A tryptophan on one of the target's helices was the landmark of this site, touched by both helices of the starting binder and by its N-terminal loop. The target was an FCD domain-containing protein from Sandaracinus amylolyticus, and the binder was a 63-residue miniprotein. All structures and binding effects described here came from computation, not experiment.

Target sequence: MSAIPASARAARIIERTRAELAEETVTRELAKDAERWAPWGDVARVRCLEDTQFHLTFLVAALTMGQTSLFTDYVAWLVPMLESRKVMRDDVIENFRVLAEVLRERLATDEADAVIALLDAGTERALAL

Starting binder sequence: MSITIKELGKRFIKAYKKESSGNEEYLKAIKKLLESLDKYSKIYGDDDDDDWLEELLEILEEN

Here is the predicted structure of the unmutated complex.
Amino acid sequence: MSAIPASARAARIIERTRAELAEETVTRELAKDAERWAPWGDVARVRCLEDTQFHLTFLVAALTMGQTSLFTDYVAWLVPMLESRKVMRDDVIENFRVLAEVLRERLATDEADAVIALLDAGTERALAL
Amino acid sequence: MSITIKELGKRFIKAYKKESSGNEEYLKAIKKLLESLDKYSKIYGDDDDDDWLEELLEILEEN
Repeated sequence: MSAIPASARAARIIERTRAELAEETVTRELAKDAERWAPWGDVARVRCLEDTQFHLTFLVAALTMGQTSLFTDYVAWLVPMLESRKVMRDDVIENFRVLAEVLRERLATDEADAVIALLDAGTERALAL
Repeated sequence: MSITIKELGKRFIKAYKKESSGNEEYLKAIKKLLESLDKYSKIYGDDDDDDWLEELLEILEEN
């Protein structure tokens, strides 16, 4: 049991608690920058929740398979798609940053390190676009 | 440049086949990813009119 890799343990926890992780992330993000999201009204929460839950789904797969490219290629598709819908690259990067904060609080150090490395790689990919 | 949803799906399949062909857990994970990608793109109306999901699921399950 203790021999299970940190990435696999992180994936299992994230998959099991995906909705809770997304709720906490979005609550913090909207509170942090209420002015940015005010024009969106109630839709901001719904969209941020959907986006965050999808990010977590792709993170789980990248962790499970041990393949960073599953997440970074997803980001390369995601960022232009969201920009066409007025969710800008910087919004995606900020969402990843807040998600990393939540994950750091909820996971053991080695588990959090594994998933945050993926989020950092995703941020690097987004900045390179 | 942005990649298409179909190209992304092909990359997921390539990753599975290169590293993990025959692993049922990873097959299930990639299948779930392709289905999730389809749902996500439809929420935002990123629709190429190509029935890419069915085509890619067939490719995923080939030897």

That tryptophan, W77, belonged to a largely nonpolar target surface that included F54, F58, M65, L70, Y74 and M81, with charges at D51, D73 and R85. Each design was made from, and compared with, the best so far, called the reference. Mutations always refer to the binder.

## Design 1: F12R, Y40F

Against the starting reference, the F12R/Y40F design lost heavily on predicted affinity. In the binder's first helix, F12 had rested against the target's F58 and L70. Arginine gave up F58, although it gained a hydrogen bond to Q67 and a salt bridge to D73. In the second helix, F40 lacked tyrosine's hydroxyl and lost the target's D51 hydrogen bond and M81 contact. Either mutation could have been costly.

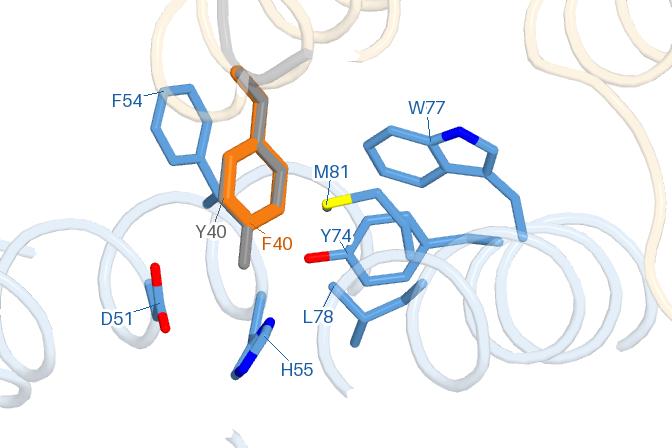
Y40F near the target's D51, F54 and W77, with the old side chain gray, the new one orange and target residues blue. These views use one predicted model apiece and draw its polar contacts as dashes; some don't hold up in repeat predictions, and the text doesn't count them.

## Design 2: A15G, Y40W

With A15G and Y40W, the binder was predicted to bind far worse than the reference. G15 kept its backbone hydrogen bond to the target's Q67, but glycine tends to destabilize helices. W40 touched the same target residues as tyrosine, without hydrogen-bonding to D51. The binder's G45 and D46 also lost hold of R85 and M81, perhaps displaced by the larger ring.

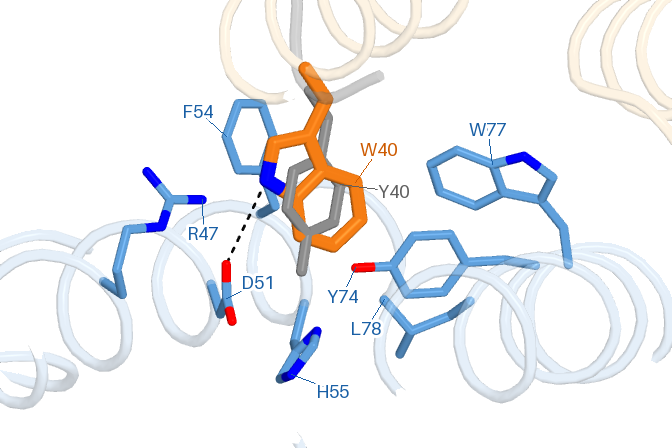
Y40W among the target's D51, F54, Y74 and W77.

## Design 3: S36R, L37P, Y44F

S36R, L37P and Y44F greatly loosened the modelled grip. No reliable bound arrangement emerged, so the new contacts were unknown. L37 had lain against the target's F58 and W77, and a proline there plausibly disrupted the second helix. Arginine also added bulk beside the target's F54, and F44 could not supply tyrosine's hydrogen bond to D51.

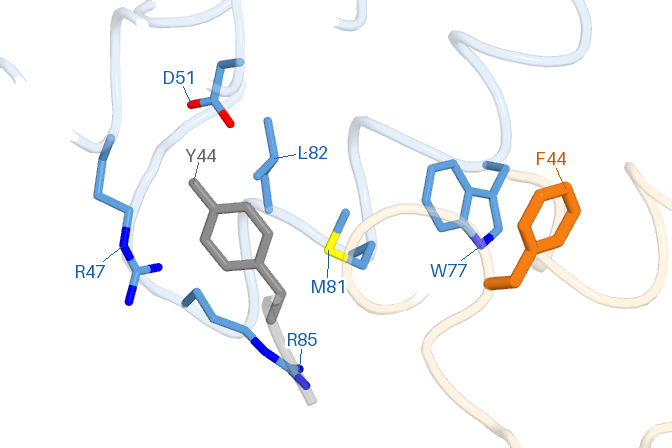
Y44F laid onto the earlier design's pose, near the target's D51, M81 and R85.

## Design 4: I30L, K39M

The I30L/K39M design lost to the reference on predicted affinity. In the second helix, I30 had met the target's M65 and L70, whereas leucine only grazed M65. M39 retained lysine's contact with the target's F54. This pointed toward position 30, where equal size with different branching may have meant a poorer fit.

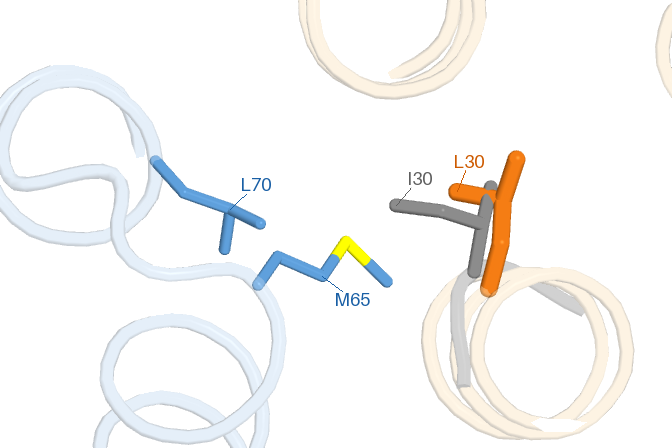
I30L beside the target's M65 and L70.

## Design 5: E19R, E25S

According to the prediction, E19R with E25S bound about as well as the reference. Binder position 19 stayed against the target's Q67 despite the charge reversal. S25 largely withdrew from the target's T64, and the binder's Y26 lost its hydrogen bond to that residue's backbone. These peripheral interactions apparently mattered little.

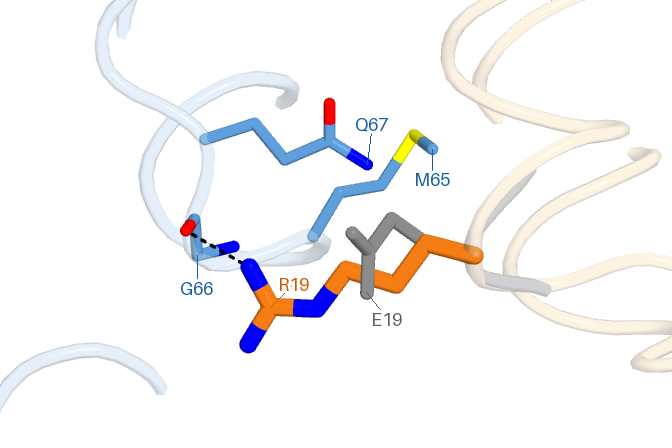
E19R near the target's Q67.

## Design 6: I3L, A15V

I3L and A15V tightened the predicted grip, and this design became the reference. In the N-terminal loop, L3 kept the target's W77 and also reached D73. In the first helix, V15 traded a backbone hydrogen bond to Q67 for contact with both Q67 and L70. Covering more of the target with nonpolar side chains probably helped, though the two contributions could not be separated.

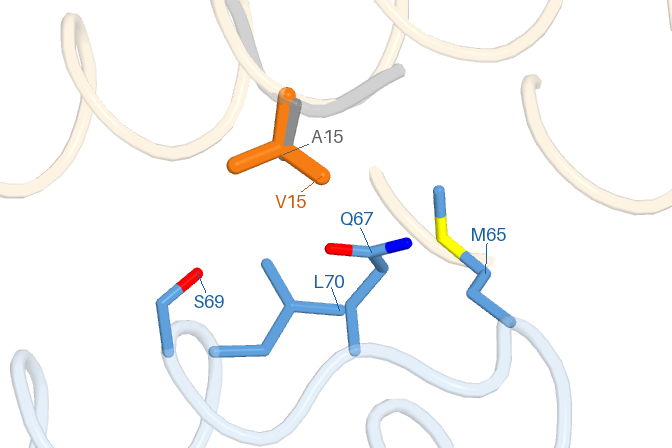
A15V beside the target's Q67 and L70.

## Design 7: L3V, I30V

Against the new reference, L3V with I30V lost on computed affinity. V3 left the target's D73 and only brushed W77, while V30 kept M65 but missed L70. Each side chain was one carbon shorter than before, suggesting that nonpolar character was not enough without reach.

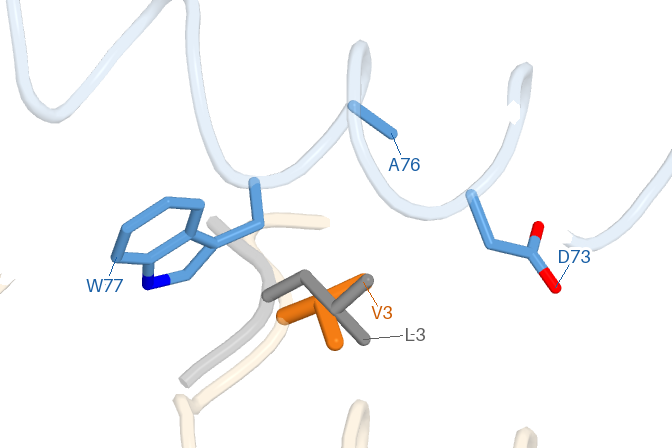
L3V near the target's D73 and W77.

## Design 8: Y26I, Y40H, D46Y

The design carrying Y26I, Y40H and D46Y was predicted to bind far worse than the reference. H40 preserved the hydrogen bond to the target's D51, but its smaller ring missed L78 and M81, so that bond alone may not suffice. I26, early in the second helix, lost the target's T64, and nearby binder residues lost T64, Q67 and L70. In the following loop, Y46 exchanged M81 for a glancing contact with R85.

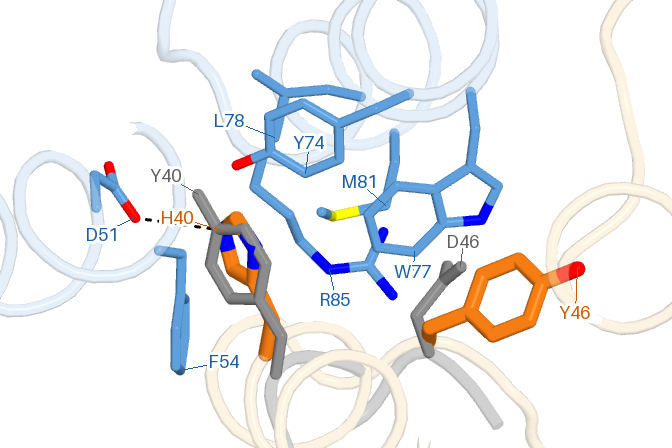
Y40H and D46Y with the target's D51, W77, M81 and R85.

## Design 9: E19H, G45D

The modelled grip neither tightened nor loosened appreciably with E19H and G45D. H19 lay against the target's Q67 as glutamate had. In the loop, D45 kept the hydrogen bond to the target's R85, which came from the binder's backbone and so needed no particular side chain.

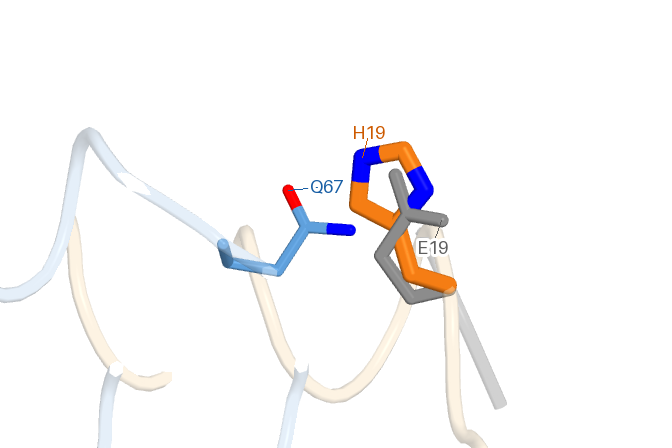
E19H beside the target's Q67.

## Design 10: E19H, D46Y

E19H with D46Y roughly tied the reference on predicted affinity. H19 again met the target's Q67, and Y46 left M81 to skim R85. Position 46 thus seemed tolerant, which shifted suspicion for design 8 toward Y26I and Y40H.

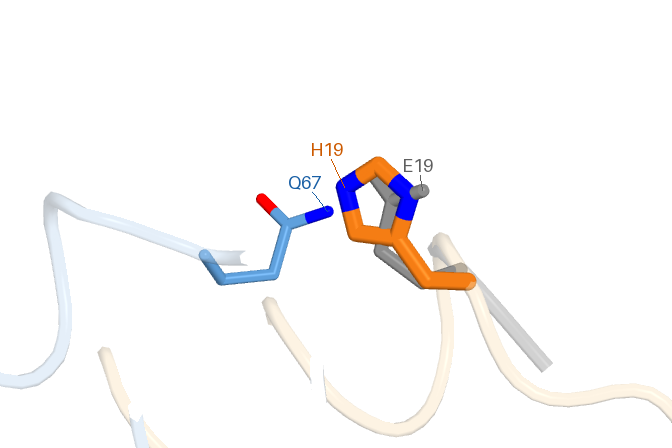
E19H and the target's Q67.

## Design 11: R11H, L33V, K39I

With R11H, L33V and K39I, predicted binding was worse than for the reference. H11, in the first helix, lost arginine's salt bridge to the target's D73. In the second helix, L33 had spanned the target's T57, F58 and A61, but valine reached only F58. I39 still touched F54, leaving the two shortened contacts as the likelier causes.

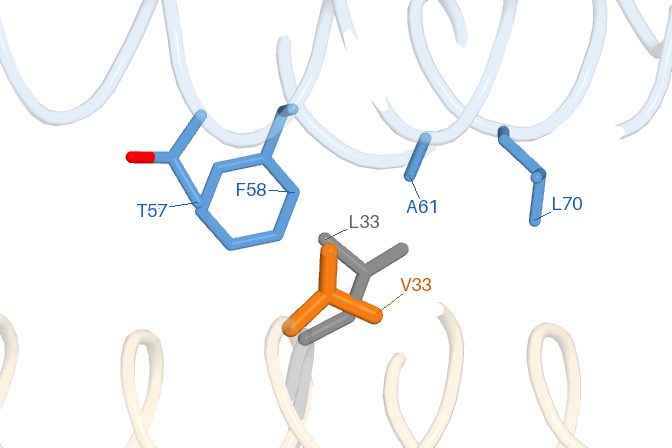
L33V near the target's T57, F58 and A61.

## Design 12: R11D, L33R

R11D and L33R loosened the computed grip sharply. D11 put a negative charge where the target's D73 had found a positive partner, and made no stable contact. The binder settled into a different pose, with R33 forming a salt bridge to the target's D51 and a hydrogen bond to Y74. These new bonds evidently did not repay the loss of the original fit.

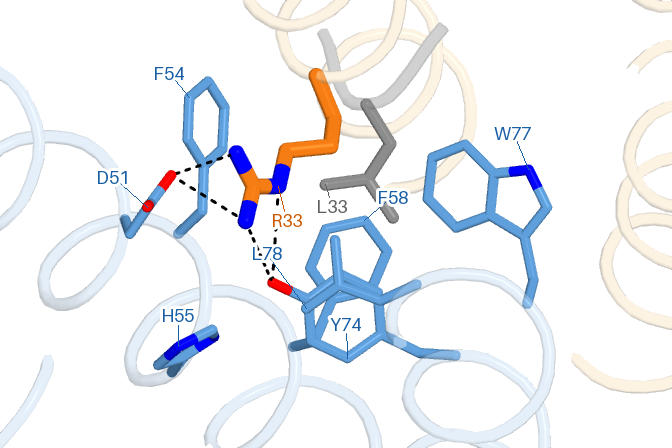
L33R near the target's D51, F58 and Y74, with the old binder laid onto the new pose.

## Design 13: Y26I, Y44F

The Y26I/Y44F design lost to the reference on predicted affinity. I26 brought the same losses around the target's T64, Q67 and L70 as in design 8. At the end of the second helix, F44 lost R47 and the D51 hydrogen bond, contacting the nonpolar W77 and L78 instead. The hydroxyl may normally hold this ring toward D51.

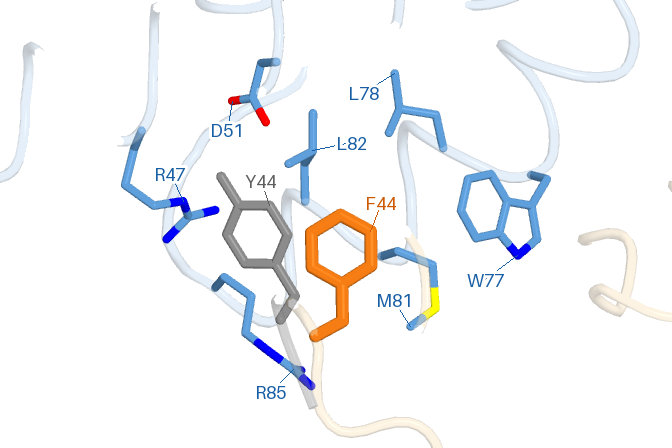
Y44F among the target's R47, D51, W77 and L78.

## Design 14: L3I, V15A, A29Q

L3I, V15A and A29Q were predicted to bind much like the reference. The first two undid design 6: I3 met the target's A76 and W77, and A15 only grazed Q67 and L70. In the second helix, Q29 exchanged alanine's M65 contact for A61 and T64. That added reach may have offset the reversions.

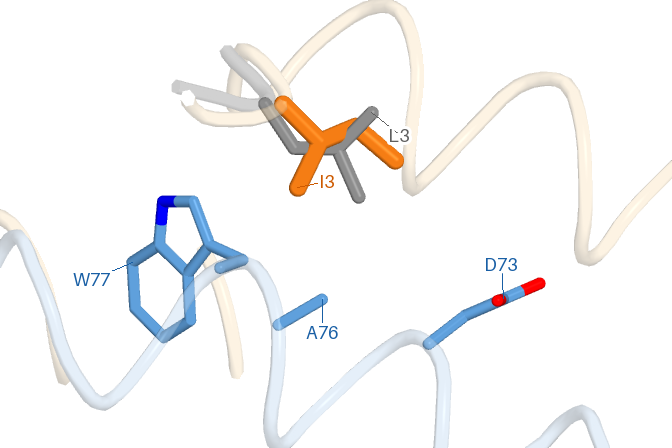
L3I near the target's D73, A76 and W77.

## Design 15: I5V, L8A, V15A

The predicted grip was essentially unchanged by I5V, L8A and V15A, all in the first helix. V5 retained the target's W77, but A8 lost Y74 and scarcely met D73 or W77, and A15 made only faint contacts. Meanwhile, the backbones of the binder's M1 and L3 gained hydrogen bonds to R125 and A76, possibly compensating for the smaller side chains.

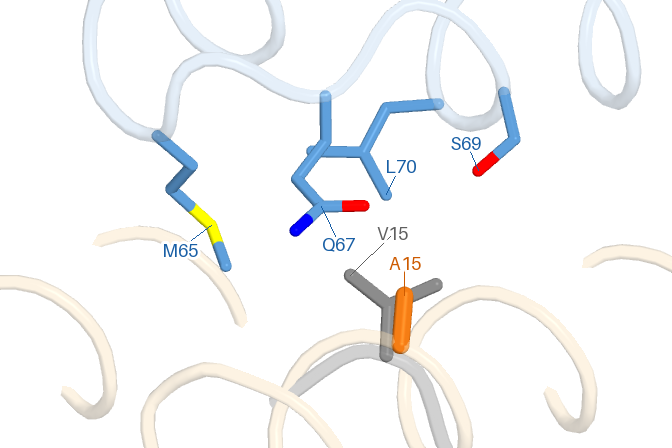
V15A near the target's Q67, S69 and L70.

## Design 16: E19T, I30W, L37F

E19T, I30W and L37F together lost by a wide margin on computed affinity. T19 still met the target's Q67, W30 met M65 and L70, and F37 met F58 and W77. Apart from the binder's L33 leaving T57, the contacts offered little explanation. The larger rings may have crowded spaces suited to aliphatic side chains.

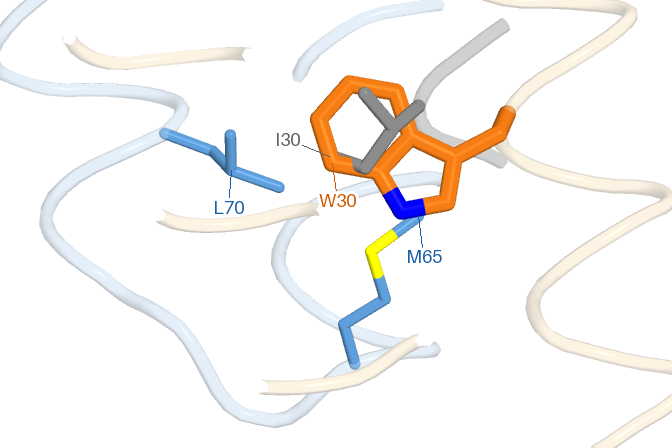
I30W beside the target's M65 and L70.

## Design 17: S2A, L3V, Y26L

According to the prediction, the S2A/L3V/Y26L design bound worse than the reference. A2 kept the target's P80, V3 exchanged D73 for A76, and L26 kept M65 but lost T64. The binder's V15 and I30 both left L70, although L33 gained it. Thinner coverage at this end of the site may have contributed.

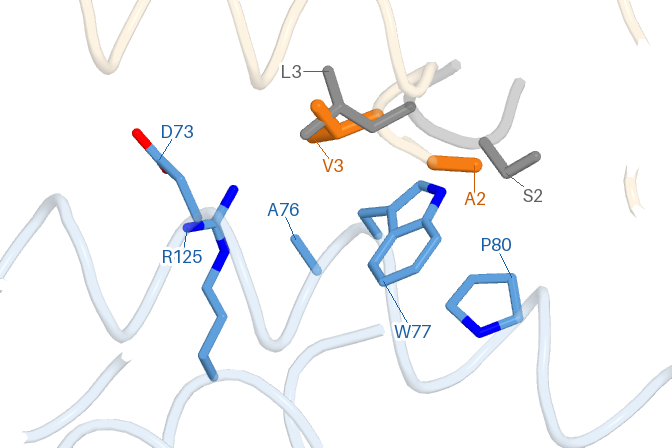
L3V and S2A near the target's D73, A76, W77 and P80.

## Design 18: Y26V, L33P, G45H

Y26V, L33P and G45H loosened the modelled grip substantially. P33 still touched the target's F58 and A61, but proline cannot donate the backbone hydrogen bond that a helix needs, making it a strong suspect. V26 lost the target's T64, with nearby losses resembling those seen with isoleucine. H45 kept the backbone bond to R85.

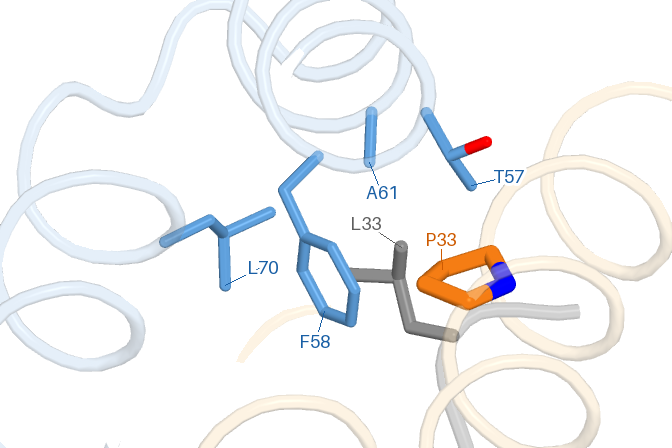
L33P near the target's T57, F58 and A61.

## Design 19: Y26D, A29I, D46Y

The Y26D/A29I/D46Y design beat the reference on predicted affinity and replaced it. Where A29 had met only the target's M65, I29 covered A61, T64 and M65. D26 lost T64 like the other replacements there, but this time the binder's I30 kept L70, and L33 reached it too. Y46 again only skimmed R85. Isoleucine taking over tyrosine's coverage of T64 was a plausible source of the gain, though no design isolated it.

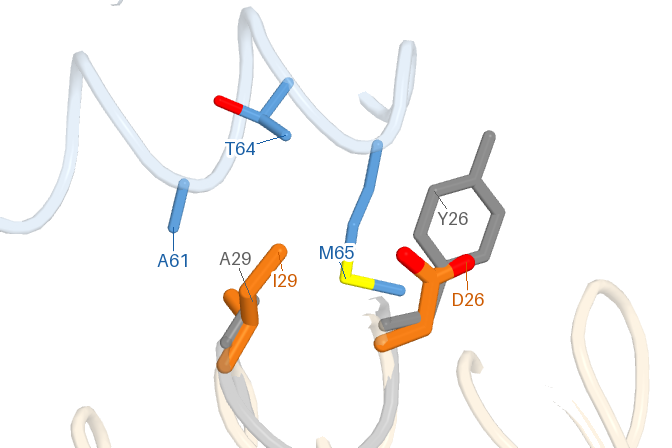
A29I and Y26D beside the target's A61, T64 and M65.

## What the predictions favored

Design 19 was the best overall, carrying I3L, A15V, Y26D, A29I and D46Y. It was predicted to bind far better than the starting binder, with a confidently modelled interface.

Final binder sequence: MSLTIKELGKRFIKVYKKESSGNEEDLKIIKKLLESLDKYSKIYGYDDDDDWLEELLEILEEN

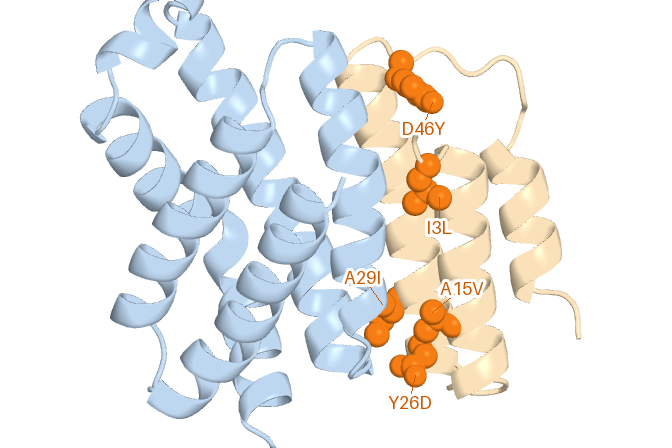
The whole final complex, with the target pale blue, the binder pale orange and side chains that differ from the start as orange spheres.

Because mutations came in groups, the preferences at single positions remained inferences. The predictions favored tyrosines at binder positions 40 and 44, combining hydrogen bonds to the target's D51 with ring contacts around F54, W77 and M81. They favored a well-fitted nonpolar face, with F12, L33 and L37 against the target's F58, I30 against M65 and L70, and I29 across A61, T64 and M65. Along the binder's N-terminal portion, they favored R11 paired with the target's D73 and, less firmly, L3 against W77 and V15 against L70. Binder positions 19, 45 and 46 appeared tolerant.

The predictions argued against proline within the second helix, charges at positions 12 or 33, shorter side chains at 3, 30 or 33, and bulky rings at 30 or 37. Replacing Y26 fared well only as aspartate alongside I29. Overall, they favored covering more of the target's nonpolar surface while preserving the polar links to D51 and D73.